# Minibinder design against an EfeO-type cupredoxin-like protein

The target is an EfeO-type cupredoxin-like domain-containing protein from Alphaproteobacteria, or possibly one domain of it.

Target sequence: MPLSRRQFLLAASIAPFSAGLATSANATTTHEVSIEGFAFSPASLSIAAGDTVTFTNNDAAPHTATAQSAGLDTGTLNSGDSESLTFNTPGTFAYRCRFHPAMRGTVTVT

Starting minibinder: EKEIIISFVFKRGKNYYAINVILTSNGKLKYAEFDDDKGYYKKEKITEKELIKKLEKASKKYTLIEKKIQIQ

Predicted complex (target, then binder):
């Protein structure tokens, strides 16, 4: 798993209160979703609350990743653009592209 | 059950506009539009004539950059 240097160092620091210090001092993980071929890859993603998902548009066409009911939206991603969404609330969040509603994905947060 | 979606994406400068034609399994023709400045609009039921008119109007205002057929 690719953790940043900061995430790795912080995760190693305080064992006795790991549960109580599972705050910004513990590693949060950034997950990657590629938008390619008019699809989200991976289409189903499981993450921990507080983690971030970075969507990168590798198509020439514009895309979004939008979970309207959850108020989660990358906005328009042009070719080569990336945008990150942080998921703080446990739940299952279905999202779609607003330009291409057949493009679907799911983030499950625990 | 299965729906066929035809997406037409248009560009006007830095903004995009999309028309989605939805062909349902029971033969209904539905229309949805999205302007990335204004949000997502949904319009149920559309005639073929009205759809052609909307596509022609969008083609005059915007440049068609993408047409994609997908099944959902």
């Amino acid at each position: 798993m690719p953790l940043s240097r900061r995430q790795f160092l912080l995760a190693a620091s305080i064992a006795p209160f790991s549960a109580g210090l599972a705050t910004s001092a513990n590693a949060t993980t950034t997950h990657e979703v590629s938008i390619e071929g008019f699809a989200f890859s991976p289409a189903s993603l499981s993450i921990a609350a507080g983690d971030t998902v970075t969507f990168t548009n590798n198509d020439a066409a514009p895309h979004t990743a939008t979970a309207q009911s959850a108020g989660l939206d990358t906005g328009t991603l042009n070719s080569g653009d990336s945008e990150s969404l942080t998921f703080n609330t446990p739940g299952t969040f279905a999202y779609r592209c607003r330009f291409h509603p057949a493009m679907r994905g799911t983030v499950t947060v625990t | 059950e299965k729906e066929i979606i035809i997406s037409f994406v248009f560009k006007r400068g830095k903004n995009y506009y999309a028309i989605n034609v939805i062909l349902t399994s029971n033969g209904k023709l539905k229309y949805a539009e999205f302007d990335d400045d204004k949000g997502y609009y949904k319009k149920e039921k559309i005639t073929e004539k009205e759809l052609i008119k909307k596509l022609e109007k969008a083609s005059k205002k915007y440049t068609l950059i993408e047409k994609k057929i997908q099944i959902q």

All structures and binding outcomes here are computed predictions, not measurements.

## The helix and the end of strand 5

The first variant carries E48→I in the binder's helix, where the glutamate has no steady contact with the target. Predicted annotation for E48→I: affinity-enhancing. The isoleucine makes no lasting contact either, so the interface does not explain the gain. This variant becomes the current lead.

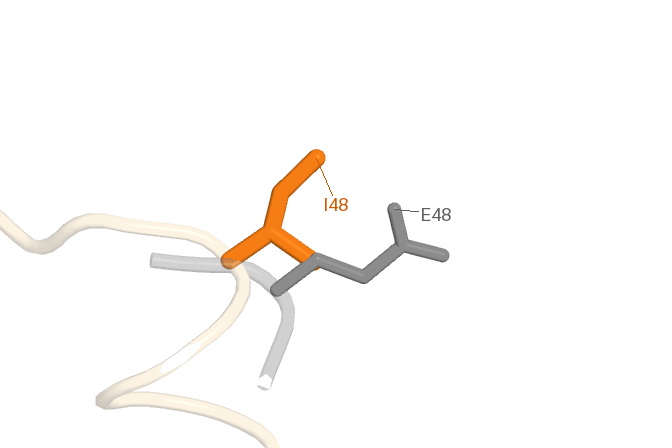
E48→I, with the old side chain gray and the new one orange; target residues, blue in close-ups, are too distant to appear here. Here and below, any dashes link polar atoms that lie close in one sampled model; a bond that most other predictions lack is treated as absent in the text.

E56→K reverses the charge of another helix residue that does not engage the target. If it is tested, it should come out about level with the current lead. The lysine also finds no partner, and a new hydrogen bond from binder Q72 to the backbone of target A102 brings no evident benefit. E56 stays.

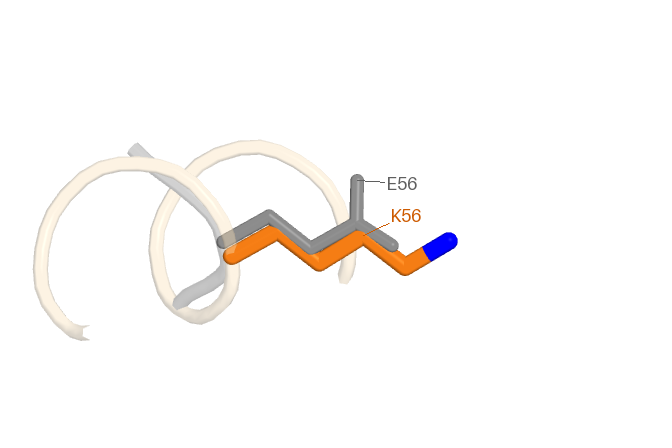
E56→K, with no target residue near enough to draw.

Q70→I replaces a strand 5 glutamine that hydrogen-bonds to the backbone of target F38 and rests against target A102. There is reason to expect that this makes binding much weaker. The isoleucine touches F38 but has no polar group to offer its backbone. Hydrogen bonds from binder D36 and Q72 to target T76 and R104, respectively, also disappear. A nonpolar contact seems a poor substitute for this polar anchoring, and Q70 is retained.

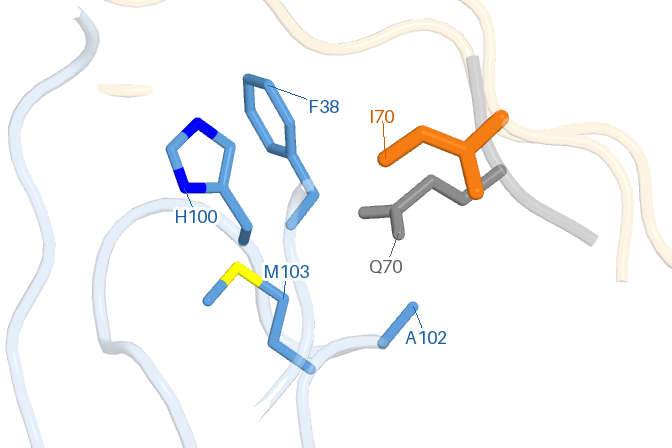
Q70→I among target F38, H100, A102 and M103.

## Strand 3 beside target R98

D35→T changes a strand 3 aspartate with no stable partner on the target. If it is engineered into this binder, the target is predicted to find it a tighter partner. The threonine hydrogen-bonds to the backbone of target R98. Around it, binder E33 gains a salt bridge to target R96 and binder D37 meets target F99, while binder F34 leaves R98 and F99. Threonine is branched at its β-carbon and favors strands, which may help align this stretch with the target. The edit joins the current lead.

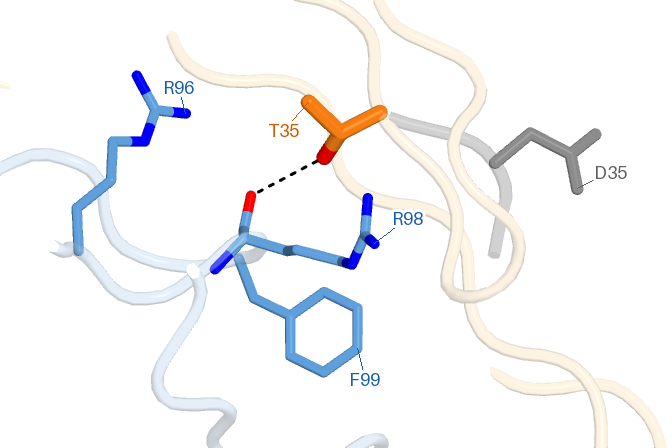
D35→T near target R96, R98 and F99, with the old binder laid onto the new pose.

T35→Q puts a longer polar side chain in place of the threonine bonded to the backbone of target R98. Predicted annotation for T35→Q: affinity-reducing. Glutamine keeps a hydrogen bond to that backbone, so the contacts do not account for the drop. Threonine's compact shape and strand preference may matter beyond the bond itself. T35 stays.

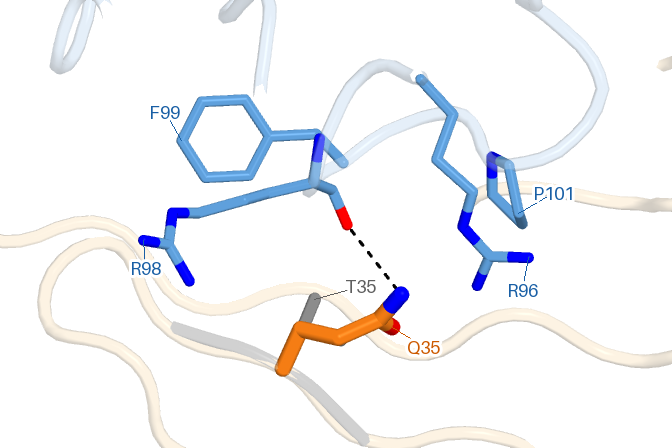
T35→Q beside target R96, R98, F99 and P101.

## The sheet face over target F99

One variant combines I5→V, Y16→V and L51→V. On strand 1, I5 touches target P101 and A102; on strand 2, Y16 lies against target P62, T76 and F99 and hydrogen-bonds to target N78; in the helix, L51 has no steady contact. If this set is tested, it should come out ahead of the current lead. V5 keeps only P101, V16 keeps only F99, and V51 remains off the interface, while binder K11 takes over the bond to N78. Removing the tyrosine may make room for that lysine, but no single edit can be credited. All three are carried forward.

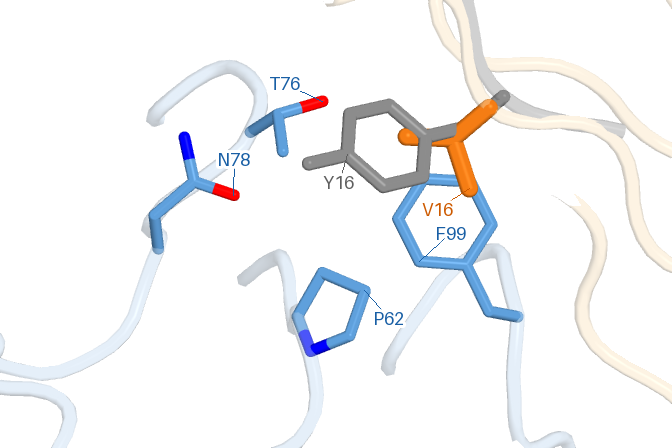
Y16→V facing target P62, T76, N78 and F99.

V16→F, D37→F and E66→W introduce aromatic rings together. Binder V16 and loop residue D37 both touch target F99, while E66 on strand 5 fits against target F38, A61 and H100 and hydrogen-bonds to the histidine. There is reason to expect much weaker binding. The variant cannot be placed reliably on the target, so its contacts are unknown. Crowding is a plausible cause, though which ring is responsible is unclear. None is kept.

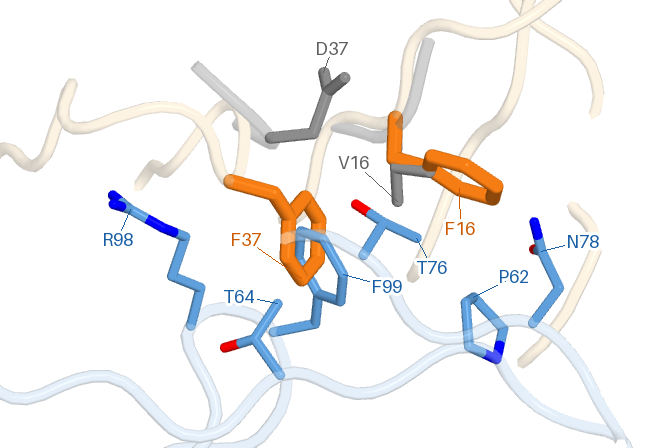
D37→F and V16→F laid onto the earlier design's pose, near target P62, T64, T76, N78, R98 and F99.

## Around target F38, H100 and R96

E66→P alone replaces the glutamate that meets target F38 and A61 and bonds to target H100. If it is engineered into this binder, the target is expected to find it a far looser partner. Proline only grazes F38 and A61 and loses the hydrogen bond. It also lacks a backbone NH and fits strands poorly, so it may distort strand 5. The current lead is unchanged.

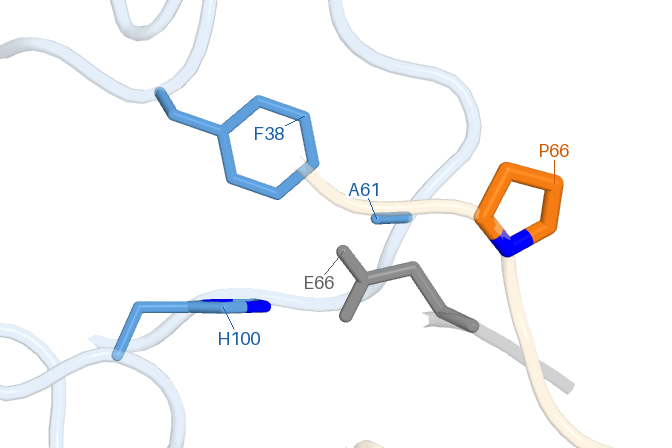
E66→P opposite target F38, A61 and H100.

Further along strand 5, K68→W changes a lysine that leans on target F38. Predicted annotation for K68→W: strongly affinity-reducing. Tryptophan still touches F38, but binder Q70 loses its bond to that residue's backbone and binder E66 parts from target A61. The large double ring may push these neighbors out of place. The edit is dropped.

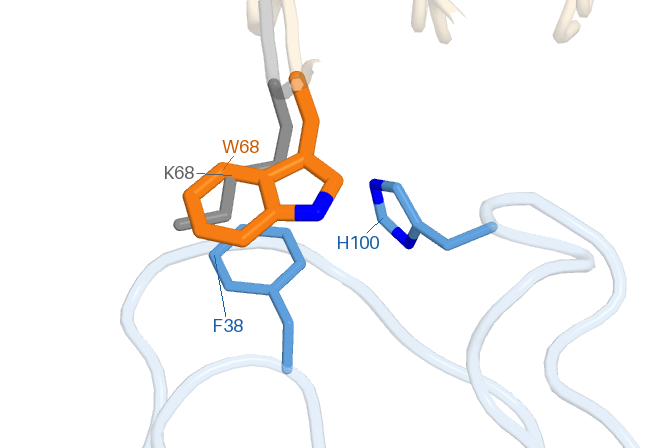
K68→W with target F38 and H100.

On strand 3, E33→L replaces the glutamate that forms a salt bridge with target R96. If it is tested, it should come out behind the current lead. Leucine reaches target P101, and binder T35 settles against target R98 and F99 as binder D37 leaves F99. The added nonpolar contact apparently does not repay the lost charge pairing. E33 stays.

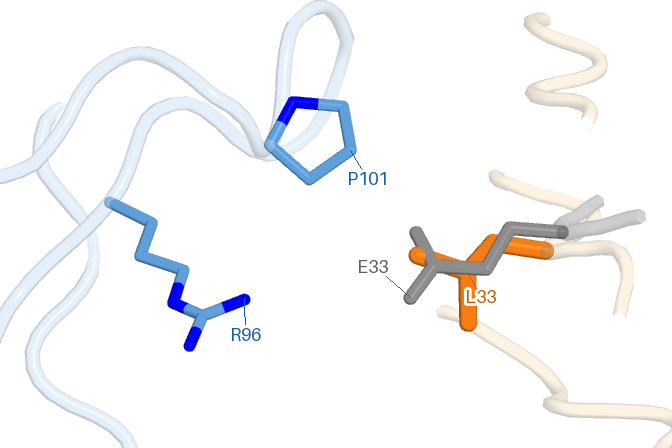
E33→L near target R96 and P101.

## The helix, strand 5 and strand 2

E56→K appears again, now on the updated lead, where this helix glutamate still has no steady target contact. There is reason to expect that it makes binding neither appreciably stronger nor weaker. The lysine again stays clear of the target, suggesting that charge here matters little. It is not adopted.

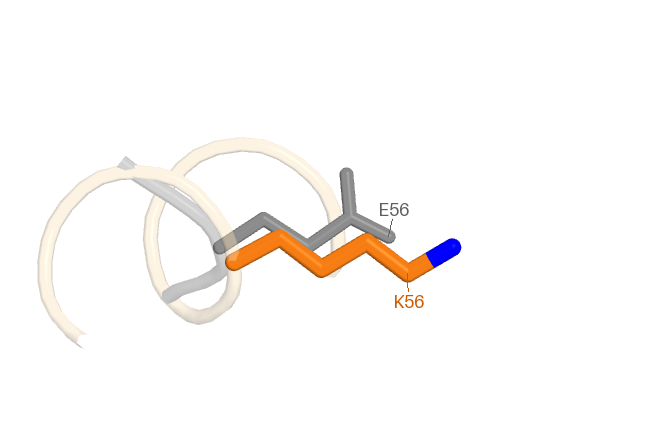
E56→K, again with no target residue within drawing distance.

E66→N puts a shorter, neutral side chain where glutamate contacts target F38, A61 and H100. If it is engineered into this binder, the target is predicted to find it an essentially unchanged partner. Asparagine still touches F38 and A61 and hydrogen-bonds to H100, so these interactions appear to matter more than the negative charge. The current lead keeps E66.

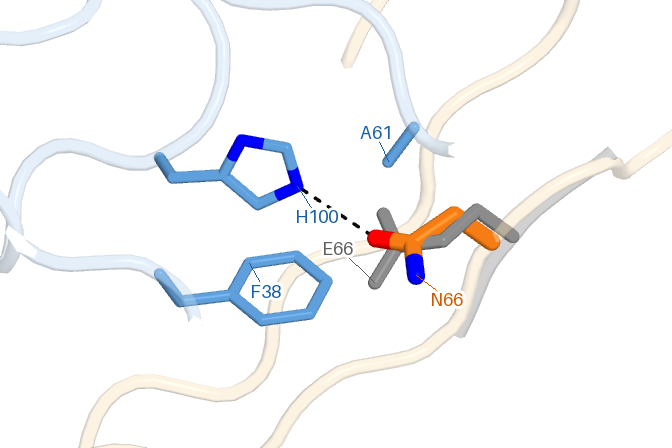
E66→N beside target F38, A61 and H100.

K68→Y exchanges the lysine against target F38 for a tyrosine. Predicted annotation for K68→Y: about affinity-neutral. Tyrosine maintains the contact and, unlike tryptophan, leaves binder Q70 bonded to the F38 backbone, so a single ring seems to fit. The bond from binder Q72 to target R104 lapses without a clear penalty, as it also does with E66→N. K68 stays.

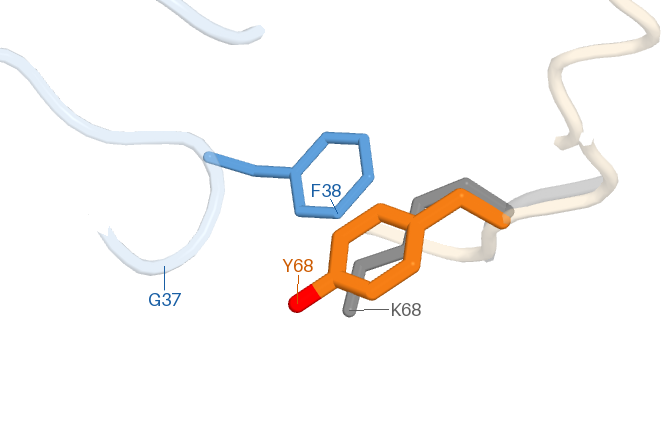
K68→Y next to target G37 and F38.

On strand 2, V16→L slightly enlarges the valine that touches target F99. If it is tested, it should come out roughly level with the current lead. Leucine reaches target P62 as well as F99, but binder K11 loses its bond to target N78. Gains and losses may cancel, and V16 is retained.

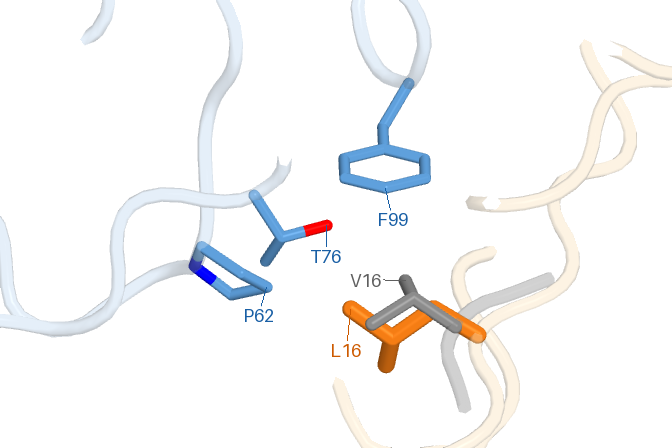
V16→L facing target P62, T76 and F99.

E66→A leaves a methyl group where glutamate lies against target F38, A61 and H100. There is reason to expect that this makes binding weaker. Alanine merely brushes A61 and forms no bond to H100. Alongside the asparagine result, this suggests that the position needs a polar group and enough reach. The milder penalty than with proline may reflect an undisturbed backbone. The edit is discarded.

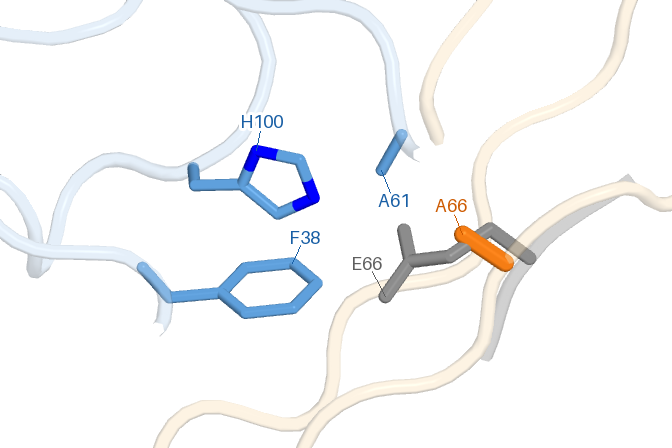
E66→A opposite target F38, A61 and H100.

## Along the target loop from R98 to M103

V5→I, D36→Y and K68→S come together. Binder V5 touches target P101, D36 on strand 3 only skims target R98 and F99, and K68 rests on target F38. If these are engineered into the binder, the target is expected to find it a looser partner. I5 adds target A102, but Y36 hardly reaches R98, and S68 trades F38 for a glancing contact with target H100. Binder T35 also loses its bond to the R98 backbone. Either loss could contribute, and the edits cannot be separated. None is kept.

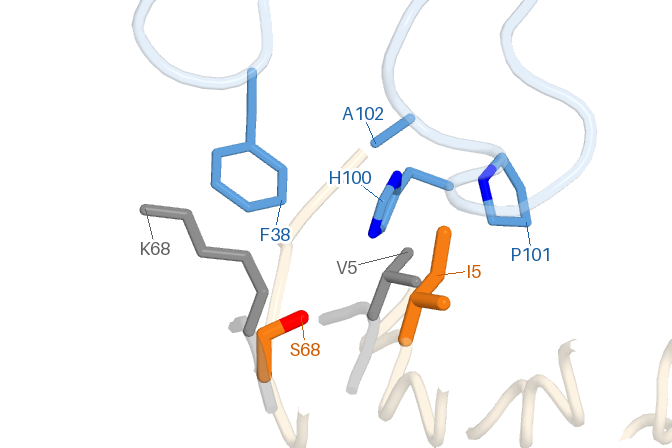
V5→I and K68→S with target F38, H100, P101 and A102.

Another variant combines V16→I, E33→K and D36→M. Beforehand, V16 touches target F99, E33 pairs with target R96, and D36 lightly contacts target R98 and F99. Predicted annotation for the set: affinity-reducing. I16 adds target P62 and the M36 backbone bonds to R98, but K33, while touching target P101, brings positive charge close to R96. Binder K11 and T35 lose their hydrogen bonds to the target. Turning a salt bridge into repulsion is a likely contributor, consistent with E33→L, though not isolated here. The current lead stands.

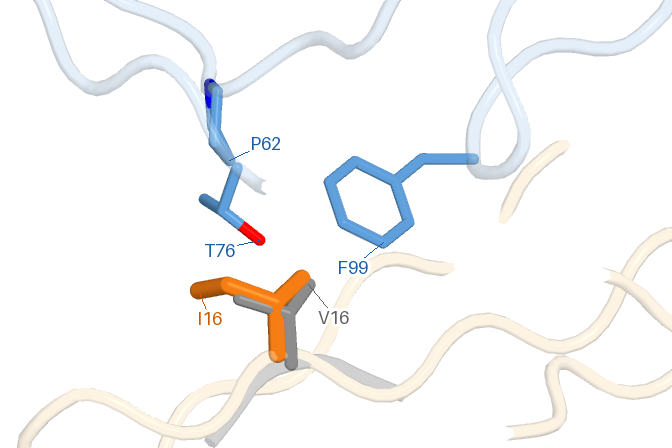
V16→I near target P62, T76 and F99.

N20→D changes a strand 2 asparagine that hydrogen-bonds to the backbone of target F99 and sits against target P101. If it is tested, it should come out far behind the current lead. The binder shifts on the target, and the aspartate contacts target H100, P101 and A102, bonding to the A102 backbone instead. Aspartate has a similar shape but adds charge and lacks the amide hydrogen-bond donor, which probably helps hold the original alignment. N20 stays.

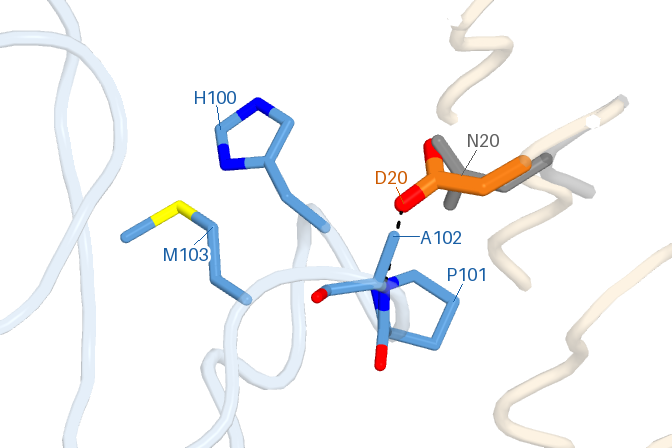
N20→D beside target H100, P101, A102 and M103, with the old binder laid onto the new pose.

On strand 1, V9→N replaces a valine nestled against target H100. There is reason to expect that this makes binding much weaker. Asparagine gains a hydrogen bond to H100, but binder Q70 loses its bond to target F38, and binder D37 and E66 separate from target F99 and A61, respectively. One new bond may not cover the cost of burying a polar group and unsettling nearby contacts. V9 is retained.

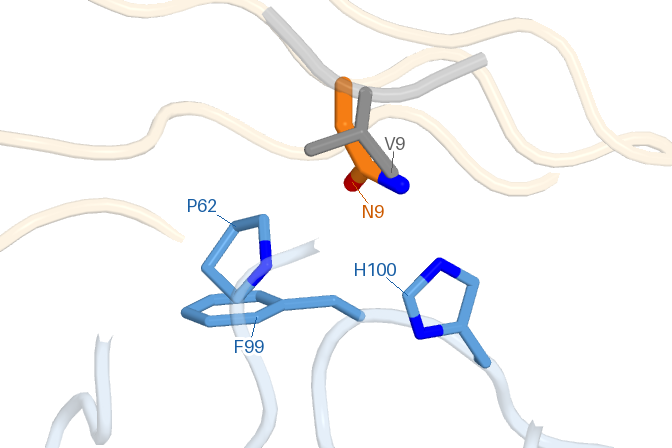
V9→N among target P62, F99 and H100.

## The whole interface

The best design overall carries I5→V, Y16→V, D35→T, E48→I and L51→V. It is predicted to bind far better than the starting design, with a confidently modelled interface.

Final sequence: EKEIVISFVFKRGKNVYAINVILTSNGKLKYAEFTDDKGYYKKEKITIKEVIKKLEKASKKYTLIEKKIQIQ

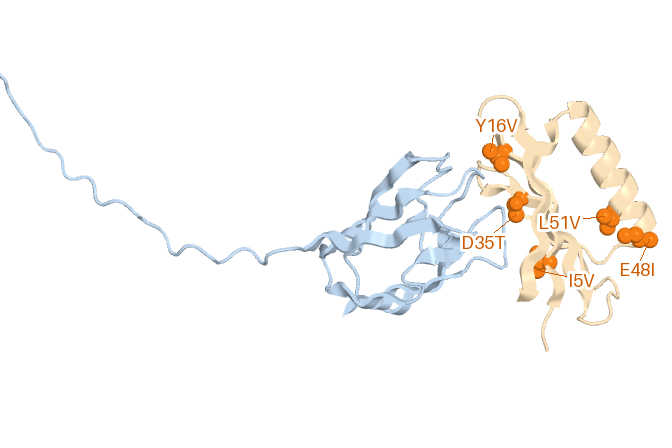
The final complex, with the target pale blue, the binder pale orange and side chains that differ from the start as orange spheres.

The predictions favor a sheet that hydrogen-bonds to the target's loop backbone through neutral polar side chains: binder N20 to target F99, T35 to target R98, and Q70 to target F38. They also favor an acid at binder position 33, opposite target R96, and a side chain at binder position 66 that can bond to target H100, with glutamate and asparagine about equal.

Between these anchors, modest nonpolar side chains suit the target's rings: binder V5 on P101, V9 on H100, and A18 with valine or leucine at 16 on F99. Lysine or tyrosine at binder position 68 covers target F38. Away from the interface, isoleucine at 48 is favored for reasons the contacts do not reveal.

On the binder, the predictions disfavor aspartate at 20, asparagine at 9, isoleucine at 70, glutamine at 35, loss of the acid at 33, proline or alanine at 66, tryptophan at 68, and aromatic rings at 16, 37 and 66 together. A new contact tends not to help when it comes at the expense of the polar anchors.